Student: The target is a GrpB family protein.

Target sequence: MRKIVVVPYENHWGEKFQAEAKRLKEAMPERVKIHHIGSTSVPGLAAKPIVDMIMEVENIERVDEWNKLFEKLGYIVKGENGISGRRFFMHGTEEKRSYHLHVFERGNPEIIRHLAFRDYMIAHCEEAEAYATLKNELATKYTYDGGKYTEGKTKFIRNIDKKAKEWLENNASE

Starting binder: NEEEKIIEELKEEVREINREAEDDDEAYRKFMKAMKKYRKKVAKMKGPSKEIYEQMREVKKSFLMMQFNY

This is the structural model for those sequences.
């Protein structure tokens, strides 16, 4: 049974992101853009201690030529892992994952969706606090039930994605 | 109706996978096997609706969102 681990926000998550993003950018054979996403990118938001990153590339098919490079950096190559047009990499140095790297081609709508979620939650601290409370409650109640944990937060996440999209559209029109 | 029953069976199987899997790789592998099984079951139906395909797509979307640390 997998244990659900949610910890309070840790200031060093941003530092971990910056250090790993720098390491990745210096190692890539072309210039890439790397974003901090997910709950660890939102100050004050309790999360699993796994730093999510999106890397934007010019051509997603060429990323397959970089697999040995990612392995040398300590990543496990996962391919698309169910999401068409993604290349997924996990930092495999221990049983708990430290980094999840999601590589998308520039212009992929998944990039905007994740950035909008992040930016919306940063701008709306009450939503971030409500989500942290929900996750802590679910992790306590369903410590060894990842299905119930996931189910309990799915509706909240979808609602935030909708609000973030609308919020981004309204701000862009100003 | 029959389509609603199929979707509820799929959702329950996915809940069980998420509950019982020992790690993310096992969960993903079992999920893809379940999706293949139910797509095959729907493909054998006479005149399956657009709605059951949309519901299956939503089940997949919800499952894969776990690969991100929301």
């Amino acid at each position: 049974m997998r244990k659900i681990v949610v910890v309070p926000y840790e200031n060093h998550w941003g530092e971990k992101f910056q250090a790993e993003a720098k390491r990745l950018k210096e190692a890539m054979p072309e210039r890439v853009k790397i974003h901090h996403i997910g709950s660890t990118s939102v100050p004050g938001l309790a999360a699993k201690p796994i730093v999510d990153m999106i890397m934007e590339v010019e051509n997603i098919e060429r990323v397959d030529e970089w697999n040995k490079l990612f392995e040398k950096l300590g990543y496990i190559v996962k391919g698309e892992n169910g999401i068409s047009g993604r290349r997924f990499f996990m930092h495999g140095t221990e049983e708990k994952r430290s980094y999840h790297l999601h590589v998308f081609e520039r212009g992929n709508p998944e990039i905007i969706r994740h950035l909008a979620f992040r930016d919306y939650m940063i701008a709306h601290c009450e939503e971030a606090e409500a989500y942290a409370t929900l996750k802590n409650e679910l992790a306590t109640k369903y410590t060894y039930d990842g299905g119930k944990y996931t189910e309990g937060k799915t509706k909240f996440i979808r609602n935030i994605d909708k609000k973030a999209k609308e919020w981004l559209e309204n701000n862009a029109s100003e | 109706n029959e389509e609603e029953k199929i979707i509820e069976e799929l959702k329950e199987e996915v809940r069980e996978i998420n509950r019982e899997a020992e790690d993310d790789d096992e969960a993903y592998r079992k999920f893809m096997k379940a999706m293949k099984k139910y797509r095959k079951k729907v493909a054998k139906m006479k005149g399956p609706s657009k709605e059951i395909y949309e519901q299956m797509r939503e089940v997949k979307k919800s499952f894969l969102m776990m690969q991100f640390n929301y």

All structures and binding outcomes here are computed predictions, not measurements.

What does R19H+E22R+M65V+N69R do to the binder?

Tutor: It scores far below the starting design, with no reliable placement on the target. Originally, the binder's loop residue N69 hydrogen-bonds with target S39, K48, I50 and D52, M65 rests against target T154 and I157, and R19 pairs with target D145; E22 is peripheral. Arginine may be too long for N69's site, but any of these replacements could contribute.

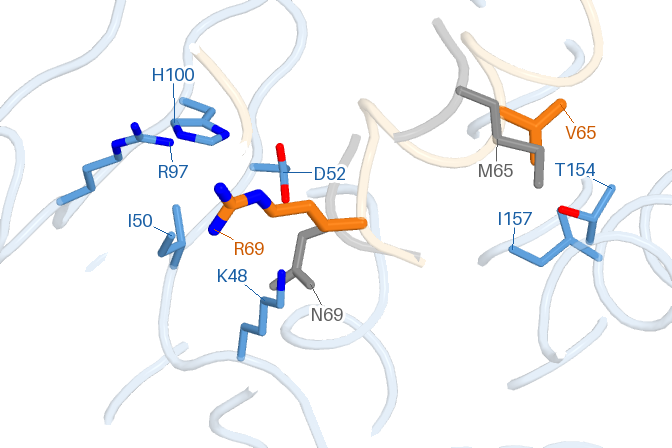
Binder N69R and M65V near target K48, I50, D52 and T154, with old side chains gray, new ones orange and target residues blue. Each close-up shows one of several predicted models, with close polar atoms joined by dashes; the description keeps to bonds found in a majority of the models.

Student: What about D25S+F68W?

Tutor: The predicted effect is strongly negative, and the binding position is uncertain. Binder D25, in helix 2, originally forms a salt bridge with target K78, which neutral serine cannot reproduce. Binder F68, in the terminal loop, lies among target I37, I83, H102 and H114. This pair cannot separate the lost charge from the larger ring.

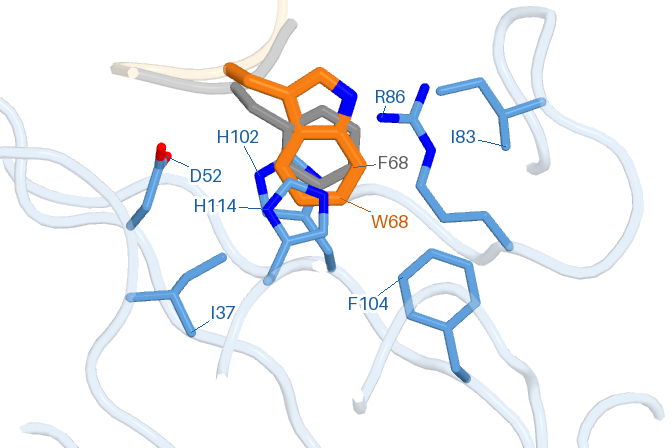
Binder F68W among target I37, I83, H102, F104 and H114.

Student: And K61Y+F68M?

Tutor: This also falls far below the start, without a dependable complex. Binder K61, in helix 3, only grazes target R158 beforehand. At 68, flexible methionine replaces a flat ring that plausibly suits the target's histidines, though the new tyrosine could also be responsible.

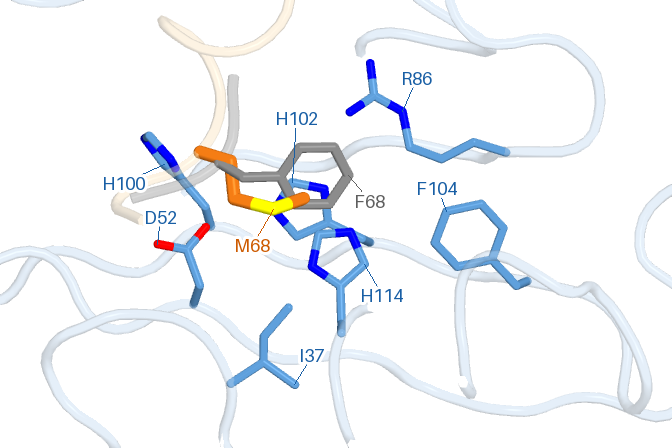
Binder F68M beside target I37, H102 and H114.

Student: How does R15E+D24E fare?

Tutor: Far below the start, and its placement is unresolved. The original binder has salt bridges from R15 in helix 1 to target E151, and from D24 in helix 2 to target R2. Glutamate at 15 might repel its former partner, while the longer acid at 24 might misalign the pairing.

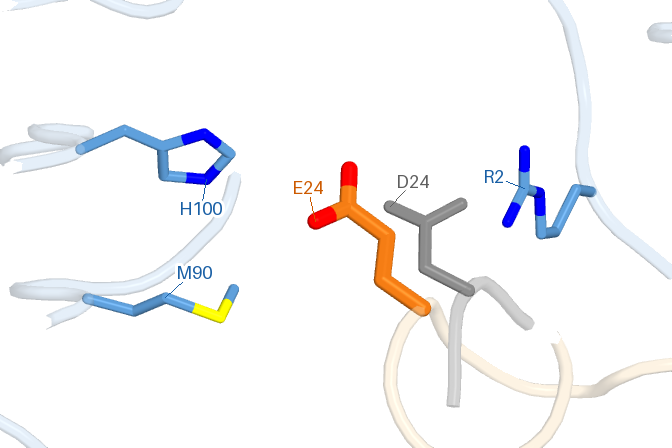
Binder D24E with target R2, M90 and H100.

Student: What happens with R19P+M66N?

Tutor: The predicted effect is large and negative, with no trustworthy bound arrangement. Proline removes the charge that pairs with target D145 and, lacking a backbone NH, may disturb the binder's helix 1. Asparagine also shortens the side chain that meets target T150.

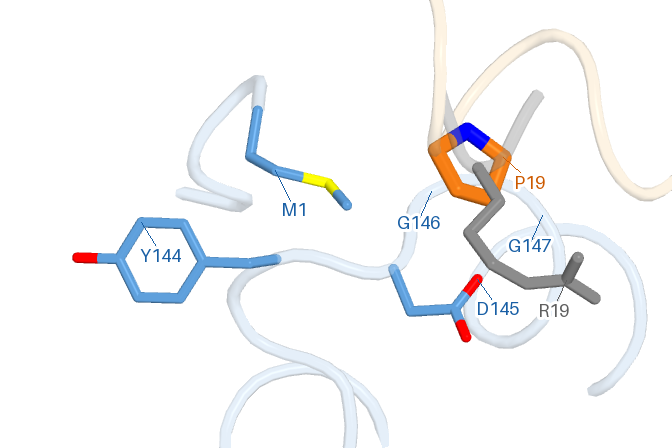
Binder R19P, overlaid on the earlier design's pose, near target Y144, D145 and G147.

Student: What about D25Q+Y28W?

Tutor: It scores below the start. Neutral Q25 gives up the salt bridge and hardly reaches target K78. Also in helix 2, W28 still lies against target N81 and G82 but loses tyrosine's hydrogen bond to the G82 backbone. Either polar loss could explain the decline.

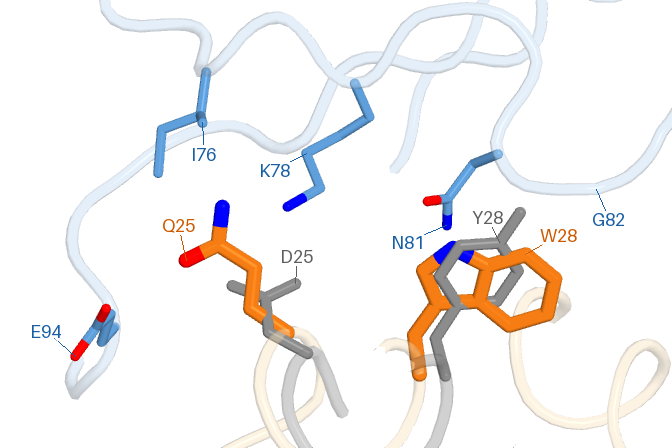
Binder Y28W and D25Q near target K78, N81 and G82.

Student: And S62I+M66Q?

Tutor: The predicted effect is positive, and this variant becomes the incumbent, the design later replacements build on. In helix 3, position 62 trades a hydrogen bond with target R158 for packing against target T154, whose methyl group may suit isoleucine. Q66 keeps methionine's contact with target T150. Binder Y70 also gains contact with target G38 while losing backbone hydrogen bonds to target S39 and K135. Neither replacement earns the credit alone.

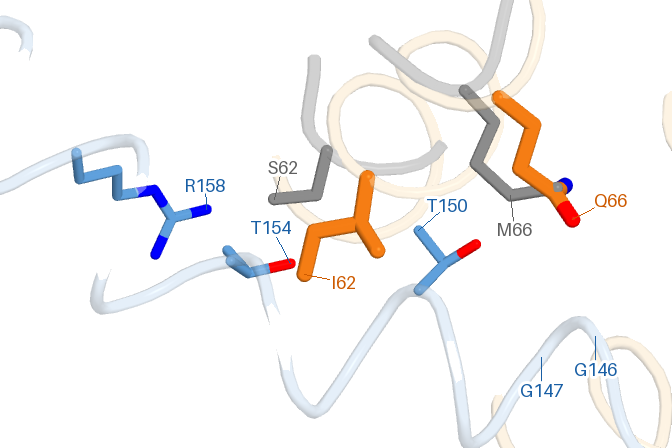
Binder S62I and M66Q beside target T150, T154 and R158.

Student: How does K60T+N69V compare?

Tutor: It lands far below the incumbent. Binder V69 retains its backbone hydrogen bonds to target S39 and D52, but its nonpolar side chain cannot make asparagine's bonds to the backbone of target K48 and I50. That seems the likelier cause, since position 60 loses only a marginal contact with target G82.

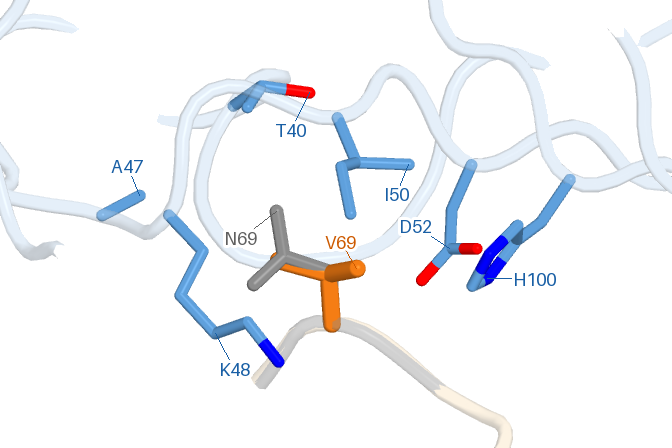
Binder N69V among target K48, I50 and D52.

Student: What does N18M+R19K+M65L+F68M do?

Tutor: Its predicted effect is strongly negative. In helix 1, M18 loses a backbone hydrogen bond to target R2, and K19 touches target D145 without the salt bridge. L65 only skims target T154 and I157, perhaps because leucine lacks methionine's reach. M68 exchanges target I83 for I37 and D52. With losses so scattered, no single cause stands out.

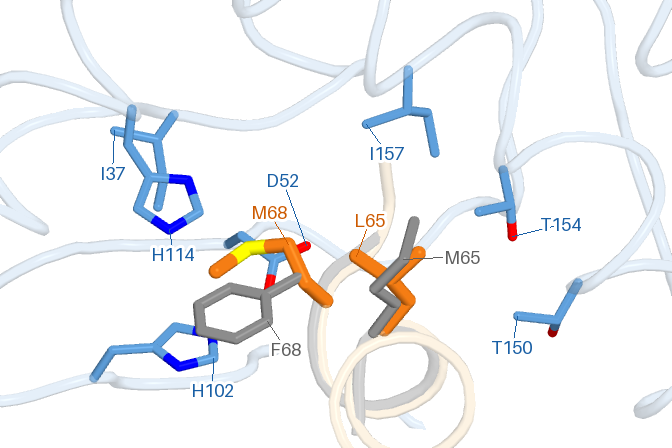
Binder F68M and M65L with target I37, H102, H114, T154 and I157.

Student: And R15F+E22K+D23T+F68W?

Tutor: This scores above the incumbent and replaces it. W68 keeps phenylalanine's contacts and adds target I37 and F104, suggesting that it fills the pocket more fully. F15 trades a salt bridge for packing along target G147, K148 and E151. In the binder's loop, T23 meets target E94, while K22 stays peripheral. The credit is shared, but tryptophan evidently can fit, which casts suspicion on D25S in the earlier pair.

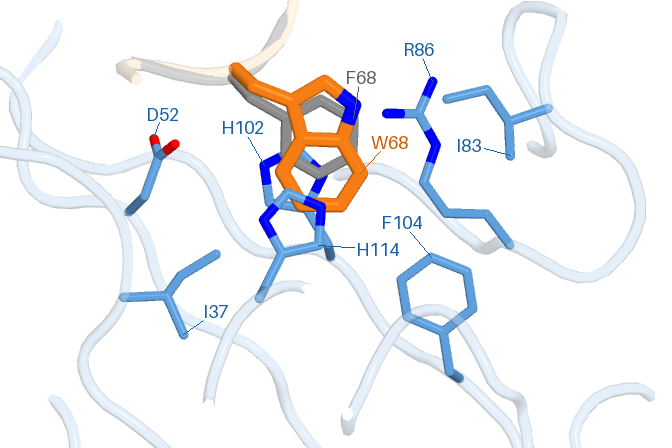
Binder F68W with target I37, I83, H102, F104 and H114.

Student: What about V14S+Y70E?

Tutor: The predicted effect is positive, so both carry forward. At the binder's C-terminus, E70 keeps tyrosine's packing against target H114, F117 and I157. Its side-chain hydrogen bond goes to target H114 instead of R113, and its backbone gains target K153 while losing S39 and K135. An acid may suit these basic surroundings, although target D161 brings a like charge close. Position 14 has no lasting target contact either way, but binder N18 gains a hydrogen bond to target R2. The contacts leave the cause open.

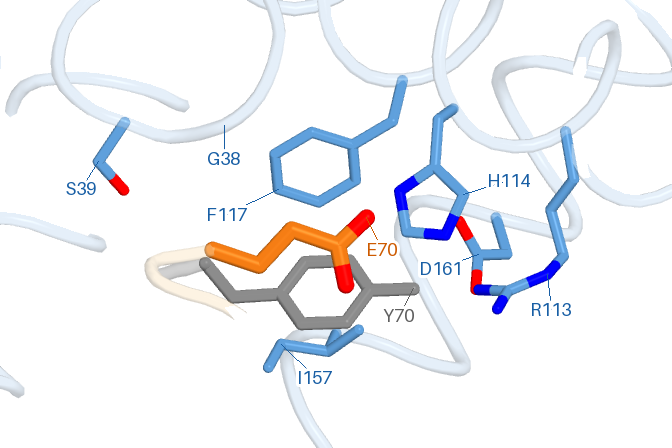
Binder Y70E near target R113, H114, F117, I157 and D161.

Student: How does A21L+D25E do?

Tutor: It scores far below the incumbent. Loop position 21 loses its backbone hydrogen bond to target R2, and binder N18 loses its bonds there too. E25 preserves the bridge to target K78 but approaches target E94, while binder R19 nears target K148. A disturbed loop and like-charge repulsion are both plausible causes.

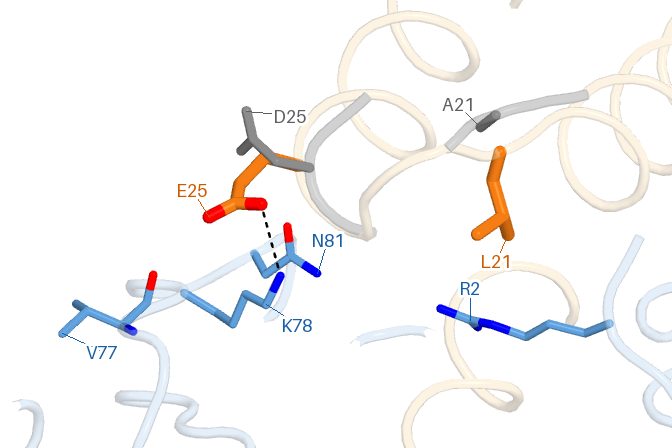
Binder D25E and A21L near target R2 and K78, with the old binder overlaid on the new pose.

Student: And Y28H+K61Y+L64A+Q66W?

Tutor: The predicted effect is heavily negative. H28 hydrogen-bonds to target N81 but loses G82, and A64 moves from target G82 to I83. Y61 gains a hydrogen bond to target R113. W66 leaves target T150 for I4 and G146, and binder M65 loses target T154. The new contacts apparently fail to repay those surrendered.

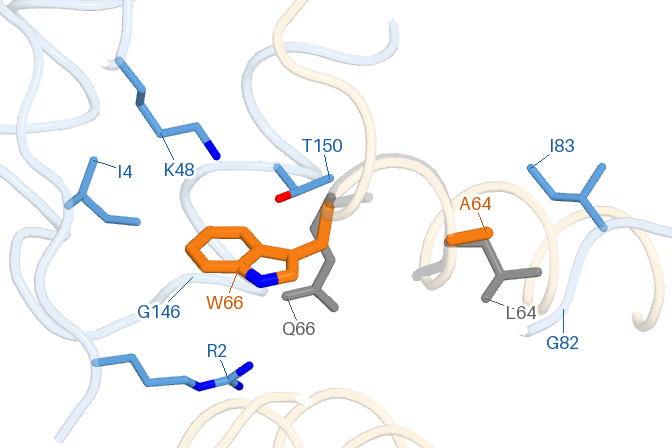
Binder Q66W and L64A with target I4, G82, I83, G146 and T150.

Student: What comes of Q67L+W68Y?

Tutor: It scores far below the incumbent, and the binder shifts position. Q67, at the end of helix 3, hydrogen-bonds to target R86 and the backbone of target N81, which leucine's side chain cannot do. Y68 leaves tryptophan's pocket for target K78, N81 and M90. This suggests that the original pair helps seat the binder.

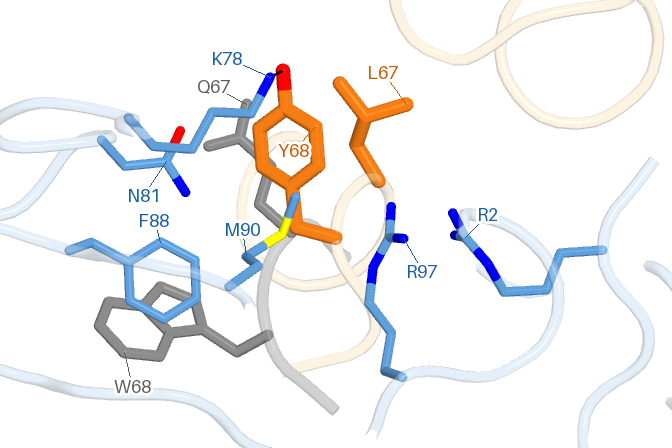
Binder W68Y and Q67L near target R2, K78, N81 and M90, with the old binder superimposed on the new pose.

Student: What about E58Y+I62Q?

Tutor: The predicted effect is negative. In helix 3, Y58 forfeits glutamate's salt bridge with target R158 and only brushes the surface. Q62 keeps isoleucine's contacts with target E151 and T154 and adds a hydrogen bond to the latter, so the lost charge pair is the likelier explanation.

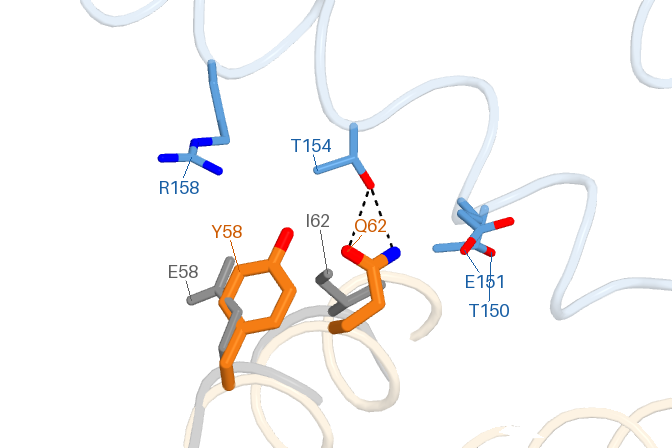
Binder I62Q and E58Y beside target E151, T154 and R158.

Student: Which design is best overall?

Tutor: The incumbent carrying V14S+R15F+E22K+D23T+S62I+M66Q+F68W+Y70E. It scores far above the start, with a confidently predicted interface.

Final binder: NEEEKIIEELKEESFEINREAKTDDEAYRKFMKAMKKYRKKVAKMKGPSKEIYEQMREVKKIFLMQQWNE

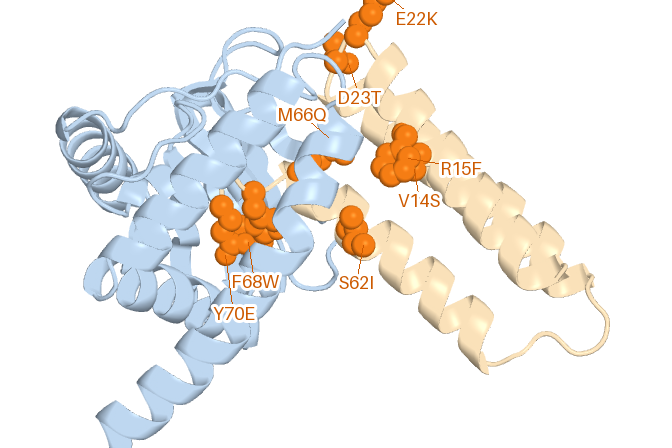
The final complex, with the target pale blue, the binder pale orange and side chains that differ from the start as orange spheres.

Student: What does this target want from a binder?

Tutor: The predictions favor a terminal segment combining bulk with precise hydrogen bonding. That means tryptophan at binder 68 in the pocket around target I37, H102, F104 and H114, flanked by the amides Q67 and N69, which bond to target backbone. Glutamate is accepted at 70. Along the helices, they favor hydrophobic F15, I62 and M65 against the target stretch from G147 to I157, Q66 at target T150, and Y28 with its hydroxyl at target G82.

They also favor keeping the charge pairs: binder R19 with target D145, D24 with target R2, D25 with target K78, and E58 with target R158. Variants score lower when they alter these pairs, make 67 or 69 nonpolar, put a branched side chain at 65, or enlarge 21. Because the replacements all come in groups, each preference remains an inference.